# Editing a minibinder against a YlxR family protein

The target was a YlxR family protein from a Desulfobacteraceae bacterium: MASRKRHIPERTCIGCGAKQSKNELIRLVVDSGGLVVRDDWGKGRGAYVCPNNSCWKGLEKEHILRKAFGREGPIALHSELQGITWGNGNNEIEKRLF

The starting binder had 85 residues: PSAENERLAERVKWILFRIGLNSKSFMIQFDMVLGILRLKRAKSDRELKETMRHVRRDLLRAAKDPDVRSYANEALAIVDSVLNQ

Backbone model:
Amino acid sequence: MASRKRHIPERTCIGCGAKQSKNELIRLVVDSGGLVVRDDWGKGRGAYVCPNNSCWKGLEKEHILRKAFGREGPIALHSELQGITWGNGNNEIEKRLF
Amino acid sequence: PSAENERLAERVKWILFRIGLNSKSFMIQFDMVLGILRLKRAKSDRELKETMRHVRRDLLRAAKDPDVRSYANEALAIVDSVLNQ
């Protein structure tokens, strides 16, 4: 009975196909220019991805993004989302961020 | 942004960076990098405060992780001071 107090919708990861509660996934939306951005509370069609490197790396493939968002034109991750991994040279990350 | 809010945003960005360095969670690391980039590009107090609201939610999640809890709480105090102006 306790689980019925918290009805969190499930979503399917566009990278691996696993179903999880949407609170465990990164929500992405696409802007009018075809750039995919992170947005937890914006309106519009969202796609969801597991918070791990393998699923995230799959989003570099344009056809994955086109299928997920139902778009025909060019679509890509916004540059702010590219290369988001922490364990690859901390000084390079600092230079990028500041 | 006002000079005070630019200074507070800079303090928040550095704390987010330390959270990312000290967390093993991809979600937390991802959220910290994104928060820093968005704070960097905010061009007005209004944009900064809107970003701070998003960063606040991410910091509340980070505060549940004992590895980064103290950093997250320090940043939350600054974020709340900006949002309560």

Binder helix 2 lay across a hydrophobic patch formed by target I26, W56, L81 and I84, bordered by the charged target residues R38 and E80. Helix 1 met target W86, L97 and F98, while helix 3 reached target W41. Below, residues not marked as the target's belong to the binder.

All structures and binding effects were computed, not measured, and may be mistaken.

## L to Y at position 37

Once tyrosine was at position 37, predicted affinity was about unchanged. Like leucine, this helix 2 residue rested against target E80 and L97. It added a hydrogen bond to target S79, but R41 lost its salt bridge to target E80, so gains and losses may have cancelled. The starting sequence remained the working design.

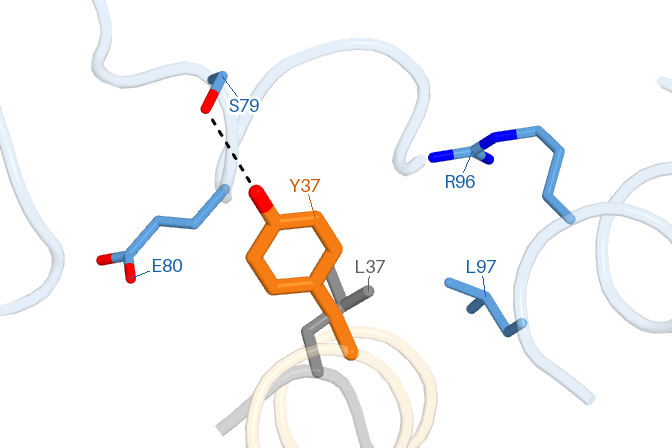
L to Y at position 37, with the old side chain gray, the new one orange, and target S79, E80, R96 and L97 blue. The close-ups each come from a single predicted structure, whose polar contacts are dashed; the text goes by what most predictions agree on, which may be fewer bonds.

## Q to I at position 29

Isoleucine at position 29 decreased computed affinity relative to the working design. Q29, on helix 2, had lain against target W86, and a β-branched replacement may have fitted poorly there. The variant could not be placed reliably and was dropped.

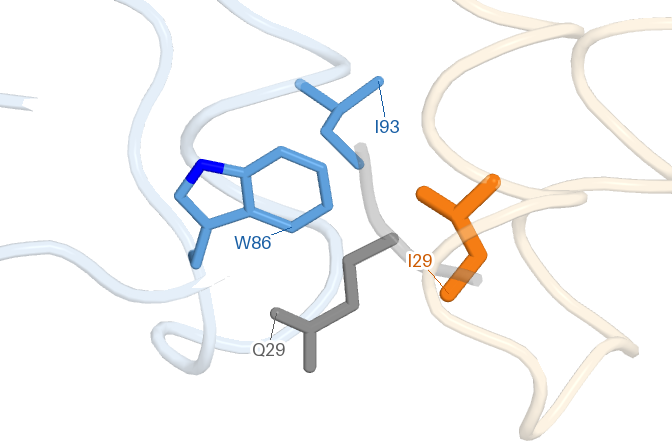
Q to I at position 29, near target W86 and I93.

## L to K at position 21

With lysine at position 21, the binder was expected to bind more tightly. On helix 1, leucine had packed against target W86 and N90, whereas lysine only grazed that tryptophan. A flexible, charged side chain may suit this edge of the site, although the contacts did not explain the gain. This became the working design.

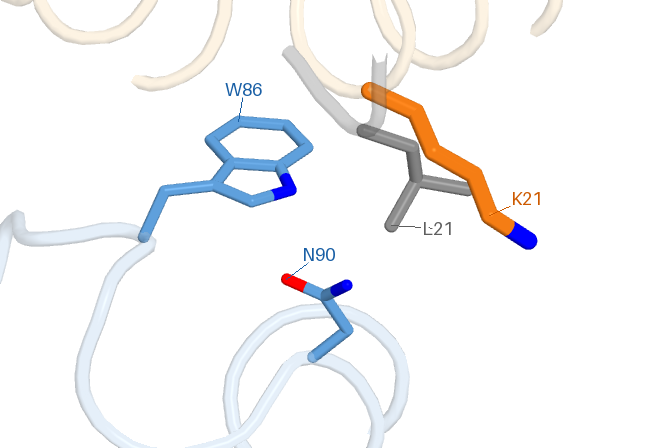
L to K at position 21, near target W86 and N90.

## F to D at position 30, V to E at 33, L to R at 34 and L to A at 37

For this four-edit variant, predicted affinity declined sharply. The original residues formed the hydrophobic face of helix 2, with F30 against target I26, R38, W56, L81 and I84. Burying charges on a largely nonpolar surface was probably costly, but no dependable pose emerged. The edits were discarded.

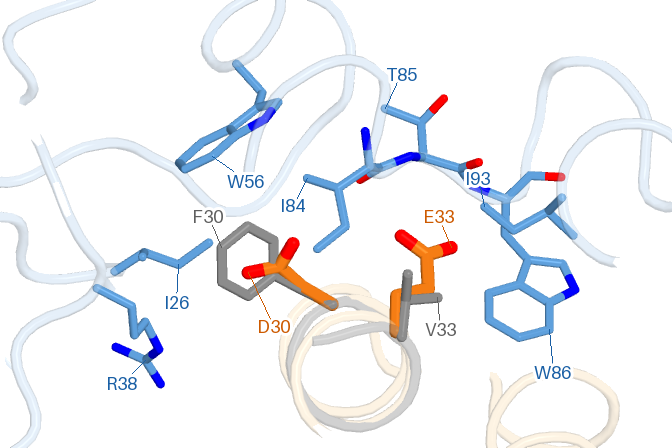
F to D at position 30 and V to E at 33, laid onto the earlier pose beside target I26, W56, I84 and W86.

## M to F at position 27

Adding phenylalanine at position 27 was predicted to make binding far weaker. M27, on helix 2, had fitted against target L25 and I26, where a rigid ring may have been too bulky. The variant's placement was uncertain, and methionine stayed.

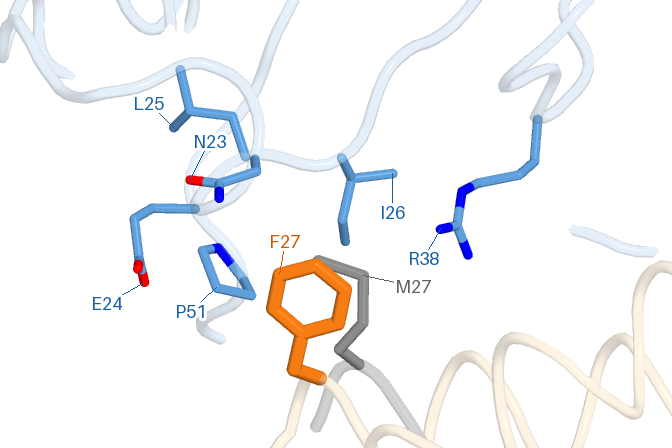
M to F at position 27, near target E24, L25, I26 and P51.

## F to L at position 17 and F to Y at 30

Once both edits were in the sequence, modelled affinity was much lower. F17, on helix 1, had contacted target W86, E94, L97 and F98, while F30 occupied the hydrophobic patch. Losing the first ring or burying a hydroxyl on the second could have hurt, but no reliable pose was available. Neither edit was kept.

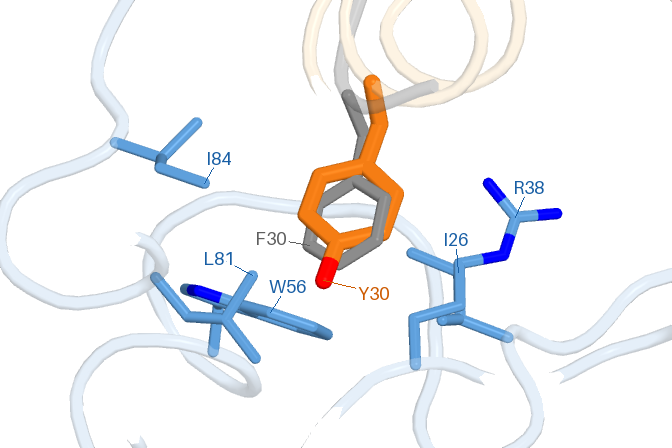
F to Y at position 30, among target I26, R38, W56, L81 and I84.

## R to T at position 38

Threonine at binder position 38 decreased predicted affinity relative to the working design. The helix 2 arginine had formed a salt bridge with target E80, which a short, neutral side chain cannot replace. That was a plausible cause, though the pose was unresolved. Arginine stayed.

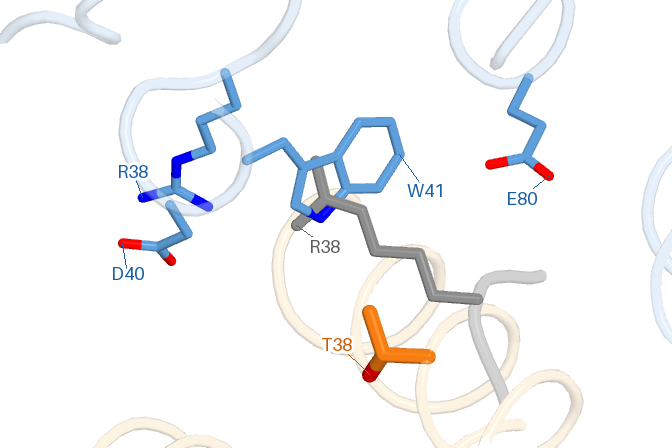
R to T at position 38, near target R38, D40, W41 and E80.

## R to S at position 38

With serine at position 38, the binder was expected to bind less tightly. Serine gave up the bridge to target E80 and found no lasting contact. Together with the threonine result, this suggested a need for reach and positive charge. The edit was dropped.

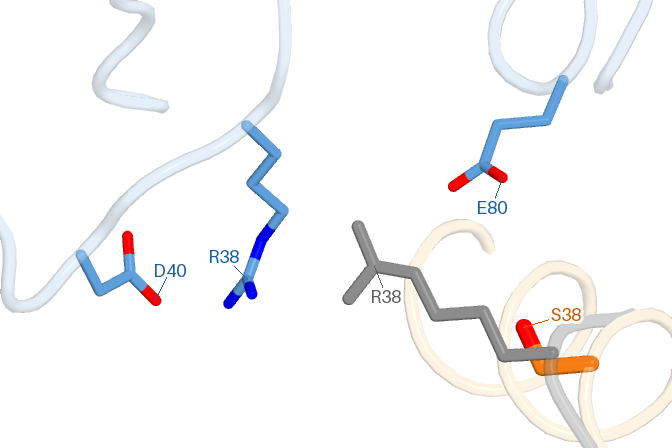
R to S at position 38, near target R38, D40 and E80.

## L to R at position 37 and E to R at 74

For the double-arginine variant, predicted affinity improved. Where L37 had touched target L97, R37 hydrogen-bonded to the backbone of target E80, Q82 and G83 and lay against target I84 and R96, despite the latter's like charge. Arginine's long side chain can donate hydrogen bonds to several carbonyls at once.

Position 74, on helix 4, made no persistent target contact before or after. R37 was therefore the likelier contributor, though it was not tested alone. Both edits entered the working design.

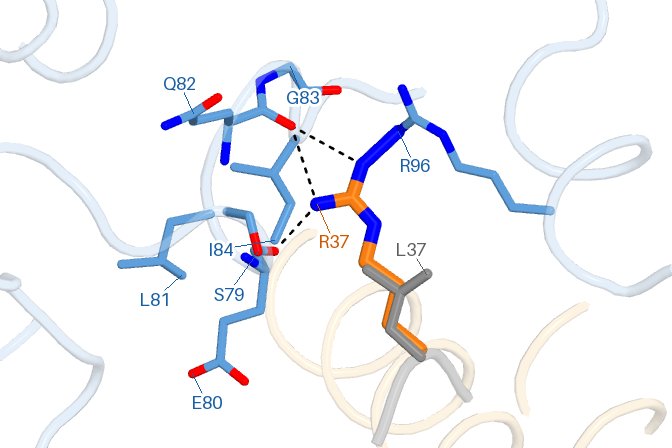
L to R at position 37, near target E80, Q82, G83, I84 and R96.

## F to L at position 17, Q to M at 29, F to L at 30 and R to K at 37

Adding these edits was predicted to make binding weaker. K37 kept the charge and the backbone hydrogen bond to target E80, but lost those to target Q82 and G83. L17 no longer reached target W86, I93 or L97, and L30 lost target L81. M29 added contact with target I84, apparently too little to compensate. The set was rejected.

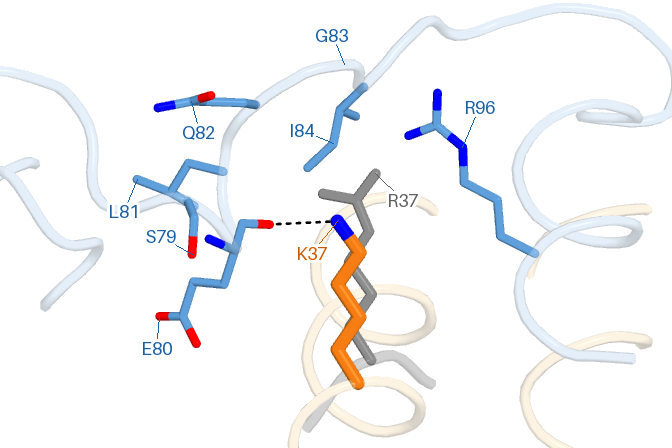
R to K at position 37, near target E80, Q82 and G83.

## F to L at position 17, G to I at 20, Q to R at 29 and R to F at 38

Once these edits were in the sequence, computed affinity was far lower. F38 leaned on target W41 and E80 but could not preserve arginine's salt bridges to target D40 and E80. L17 lost target W86, and R29 only brushed it. These losses may have outweighed I20's new contact with target I93. None of the edits was kept.

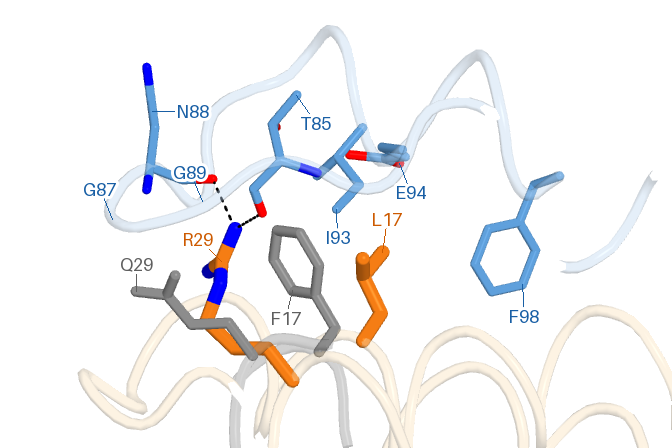
F to L at position 17 and Q to R at 29, near target I93, E94 and F98.

## F to E at position 17 and F to H at 30

This pair decreased predicted affinity relative to the working design. The binder shifted, and E17 merely skimmed target N90, N91 and I93. H30 retained much of the old ring's packing and hydrogen-bonded to target R38, but lost target L81. Reduced hydrophobic burial was a likely cost, and both phenylalanines stayed.

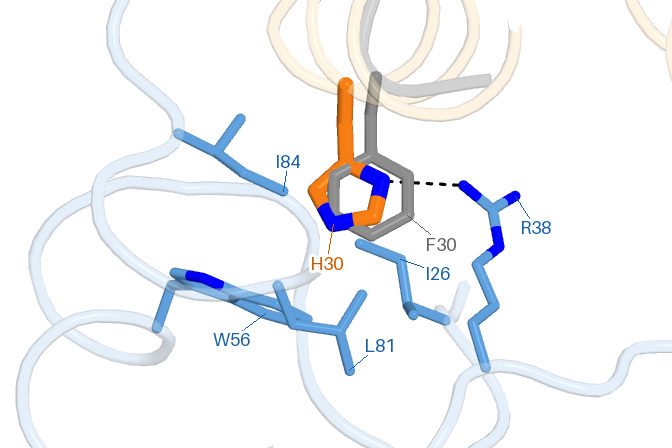
F to H at position 30, among target I26, R38, W56, L81 and I84.

## L to I at position 16, K to I at 21, R to M at 37 and R to I at 57

With these edits, the binder was expected to bind much less tightly. M37 still touched target E80 but could not donate arginine's hydrogen bonds, a possible source of the loss. I16 and I21 made no lasting target contact. On helix 3, I57 removed a like charge near target R38 and met target W41, while D58 came close to the similarly charged target D40. The working design stood.

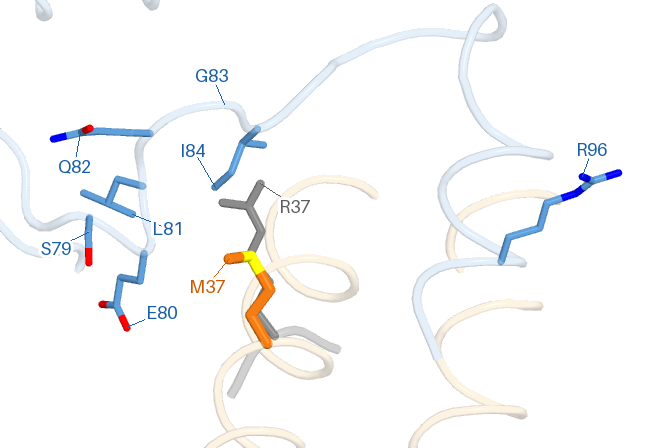
R to M at position 37, near target E80, Q82, G83 and R96.

## G to M at position 20

For the variant with methionine at position 20, modelled affinity declined. Glycine, on helix 1, had grazed target W86, while methionine only grazed target N90. Target W86 lost contact with F17 and met F26 and F30 instead, so the added bulk may have rearranged its neighbours while contributing little itself. Glycine stayed.

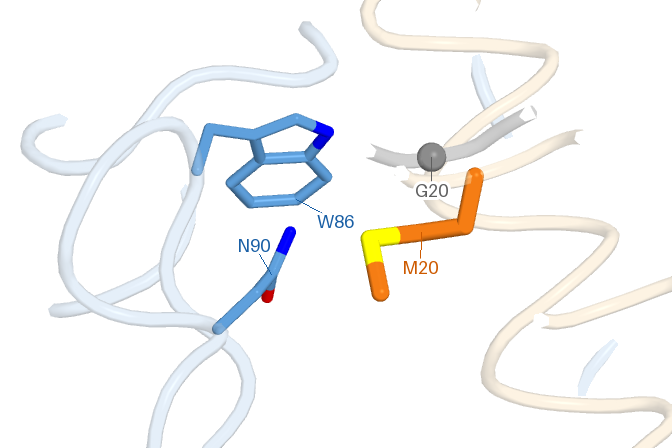
G to M at position 20, near target W86 and N90.

## L to I at position 34

Adding isoleucine at position 34 was predicted to make binding tighter. This helix 2 residue kept its contacts with target R38 and E80 but lost target L81, and the binder shifted. F26 and F30 gained target W86 as F17 lost it, and binder R38 hydrogen-bonded to the backbone of target R38.

The benefit may have come from the overall reseating, since a similar exchange around target W86 had not rescued the previous design. I34 joined the working design.

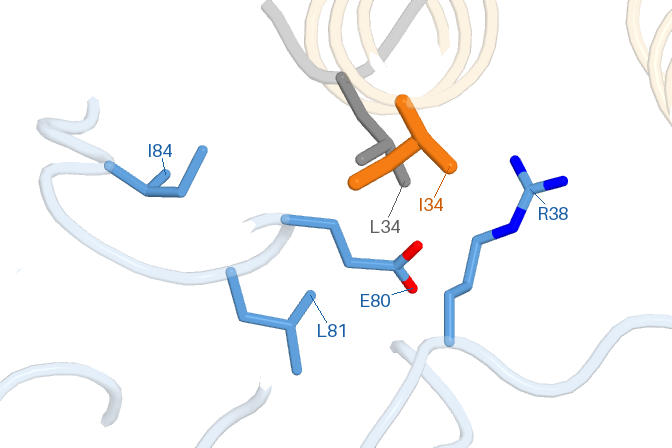
L to I at position 34, near target R38, E80, L81 and I84.

## L to Q at position 16, K to S at 21, M to S at 27 and R to K at 38

Once these edits were in the sequence, predicted affinity was far lower. L16 and K21 had made little or no target contact, but M27 had rested on target I26 and P51, and binder R38 had bridged target D40 and E80. Serine offers little packing surface, and lysine lacks arginine's forked hydrogen-bonding group. Without a trustworthy pose, these explanations stayed tentative. The set was dropped.

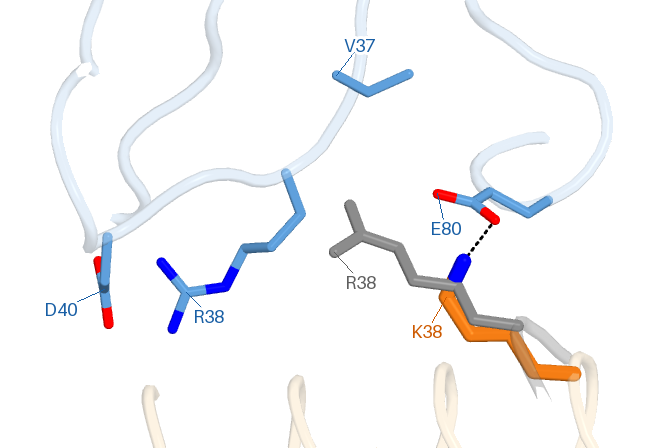
R to K at position 38, near target V37, R38, D40 and E80.

## Q to R at position 29 and F to L at 30

This pair greatly decreased computed affinity relative to the working design. In a shifted pose, R29 met target W86 but gave up glutamine's packing and backbone hydrogen bond with target I93. L30 kept target I26, W56 and I84 while losing target R38, L81 and W86, suggesting that leucine underfilled the site. Neither edit was carried forward.

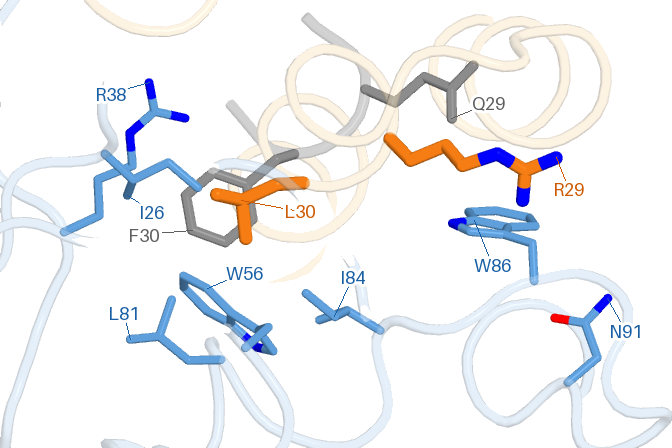
F to L at position 30 and Q to R at 29, near target I26, W56, L81 and W86.

## F to L at position 17 and F to A at 30

With both edits, the binder was expected to bind far less tightly. The pose moved, and of F30's former partners, alanine reached only target I84. L17 gained target W86 and E94, so the vacated patch seemed the likelier cause, although the edits were not separated. Both were rejected.

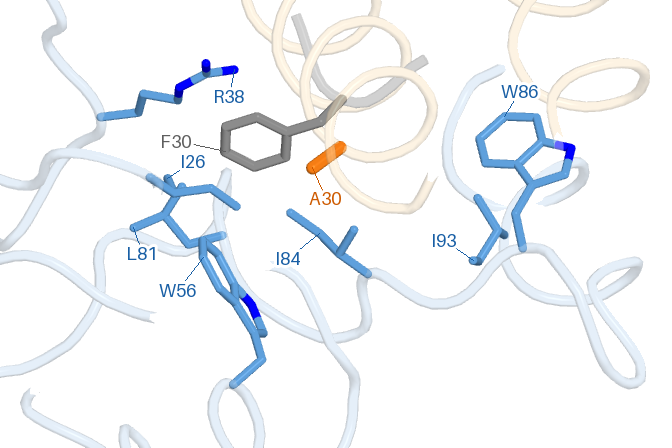
F to A at position 30, among target I26, W56, L81, I84 and W86.

## K to E at position 24, F to H at 26, V to L at 33 and K to M at 40

For this variant, predicted affinity improved. On helix 2, F26 had rested against target W86 and G87. H26 packed against target P51 and W86 and formed hydrogen bonds involving the backbone with both, suggesting that a polar ring suited these loops. The longer L33 kept target I93 and exchanged target L97 and F98 for target I84 and R96.

E24, in a loop, had no lasting target contact, and M40 only brushed target R96 and L97. M27 gained target E24 and L25. No single edit could be credited, and all four entered the working design.

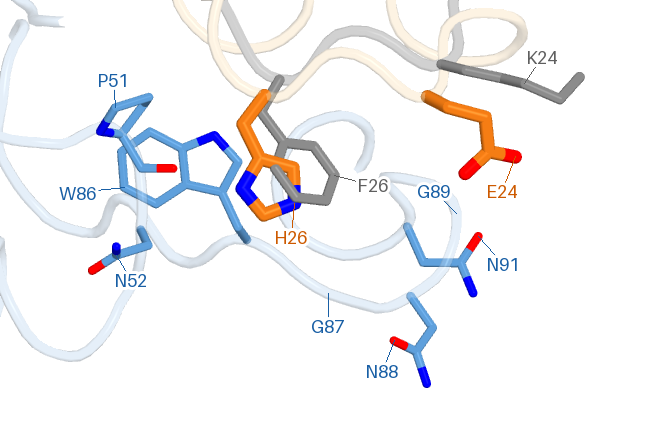
F to H at position 26 and K to E at 24, near target P51, W86, G87 and N91.

## The final design

The best design overall had this sequence: PSAENERLAERVKWILFRIGKNSESHMIQFDMLIGIRRLMRAKSDRELKETMRHVRRDLLRAAKDPDVRSYANRALAIVDSVLNQ

It carried K21, E24, H26, L33, I34, R37, M40 and R74. It was predicted to bind far better than the start, with a confidently modelled interface.

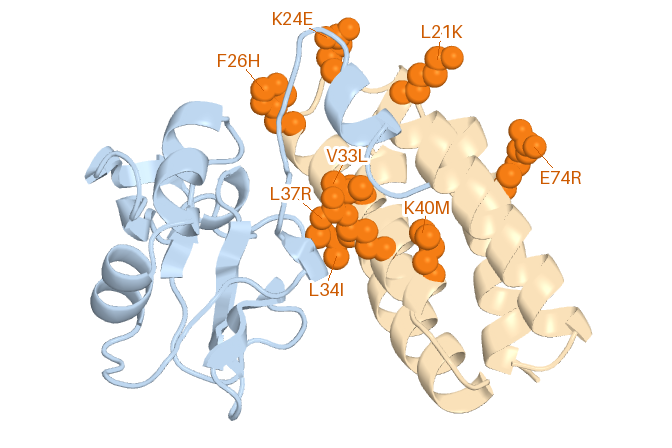
The final complex, with the target pale blue, the binder pale orange and side chains that differ from the start as orange spheres.

## What this target wants from a binder

The predictions favored a hydrophobic face on helix 2, centred on phenylalanine at position 30 against target I26, W56, L81, I84 and W86. Around it sat a flexible methionine at 27, leucine at 33 and isoleucine at 34, with histidine at 26 and glutamine at 29 beside target W86.

At the polar border, they favored arginine at 37 for the backbone around target E80 and Q82, and arginine at 38 for target D40 and E80. In the final model, D31 and D58 also paired with target R38, R41 with target E80, and H54 and R57 met target D40 and W41, though none was tested alone. On helix 1, lysine was preferred to leucine at 21, and glycine to methionine at 20.

The predictions argued against an aromatic ring at 27, isoleucine at 29, short neutral residues at 38 and charging the hydrophobic face. Every design that replaced F17 or F30 also fared worse, always alongside other edits, so keeping both rings was the better-supported choice.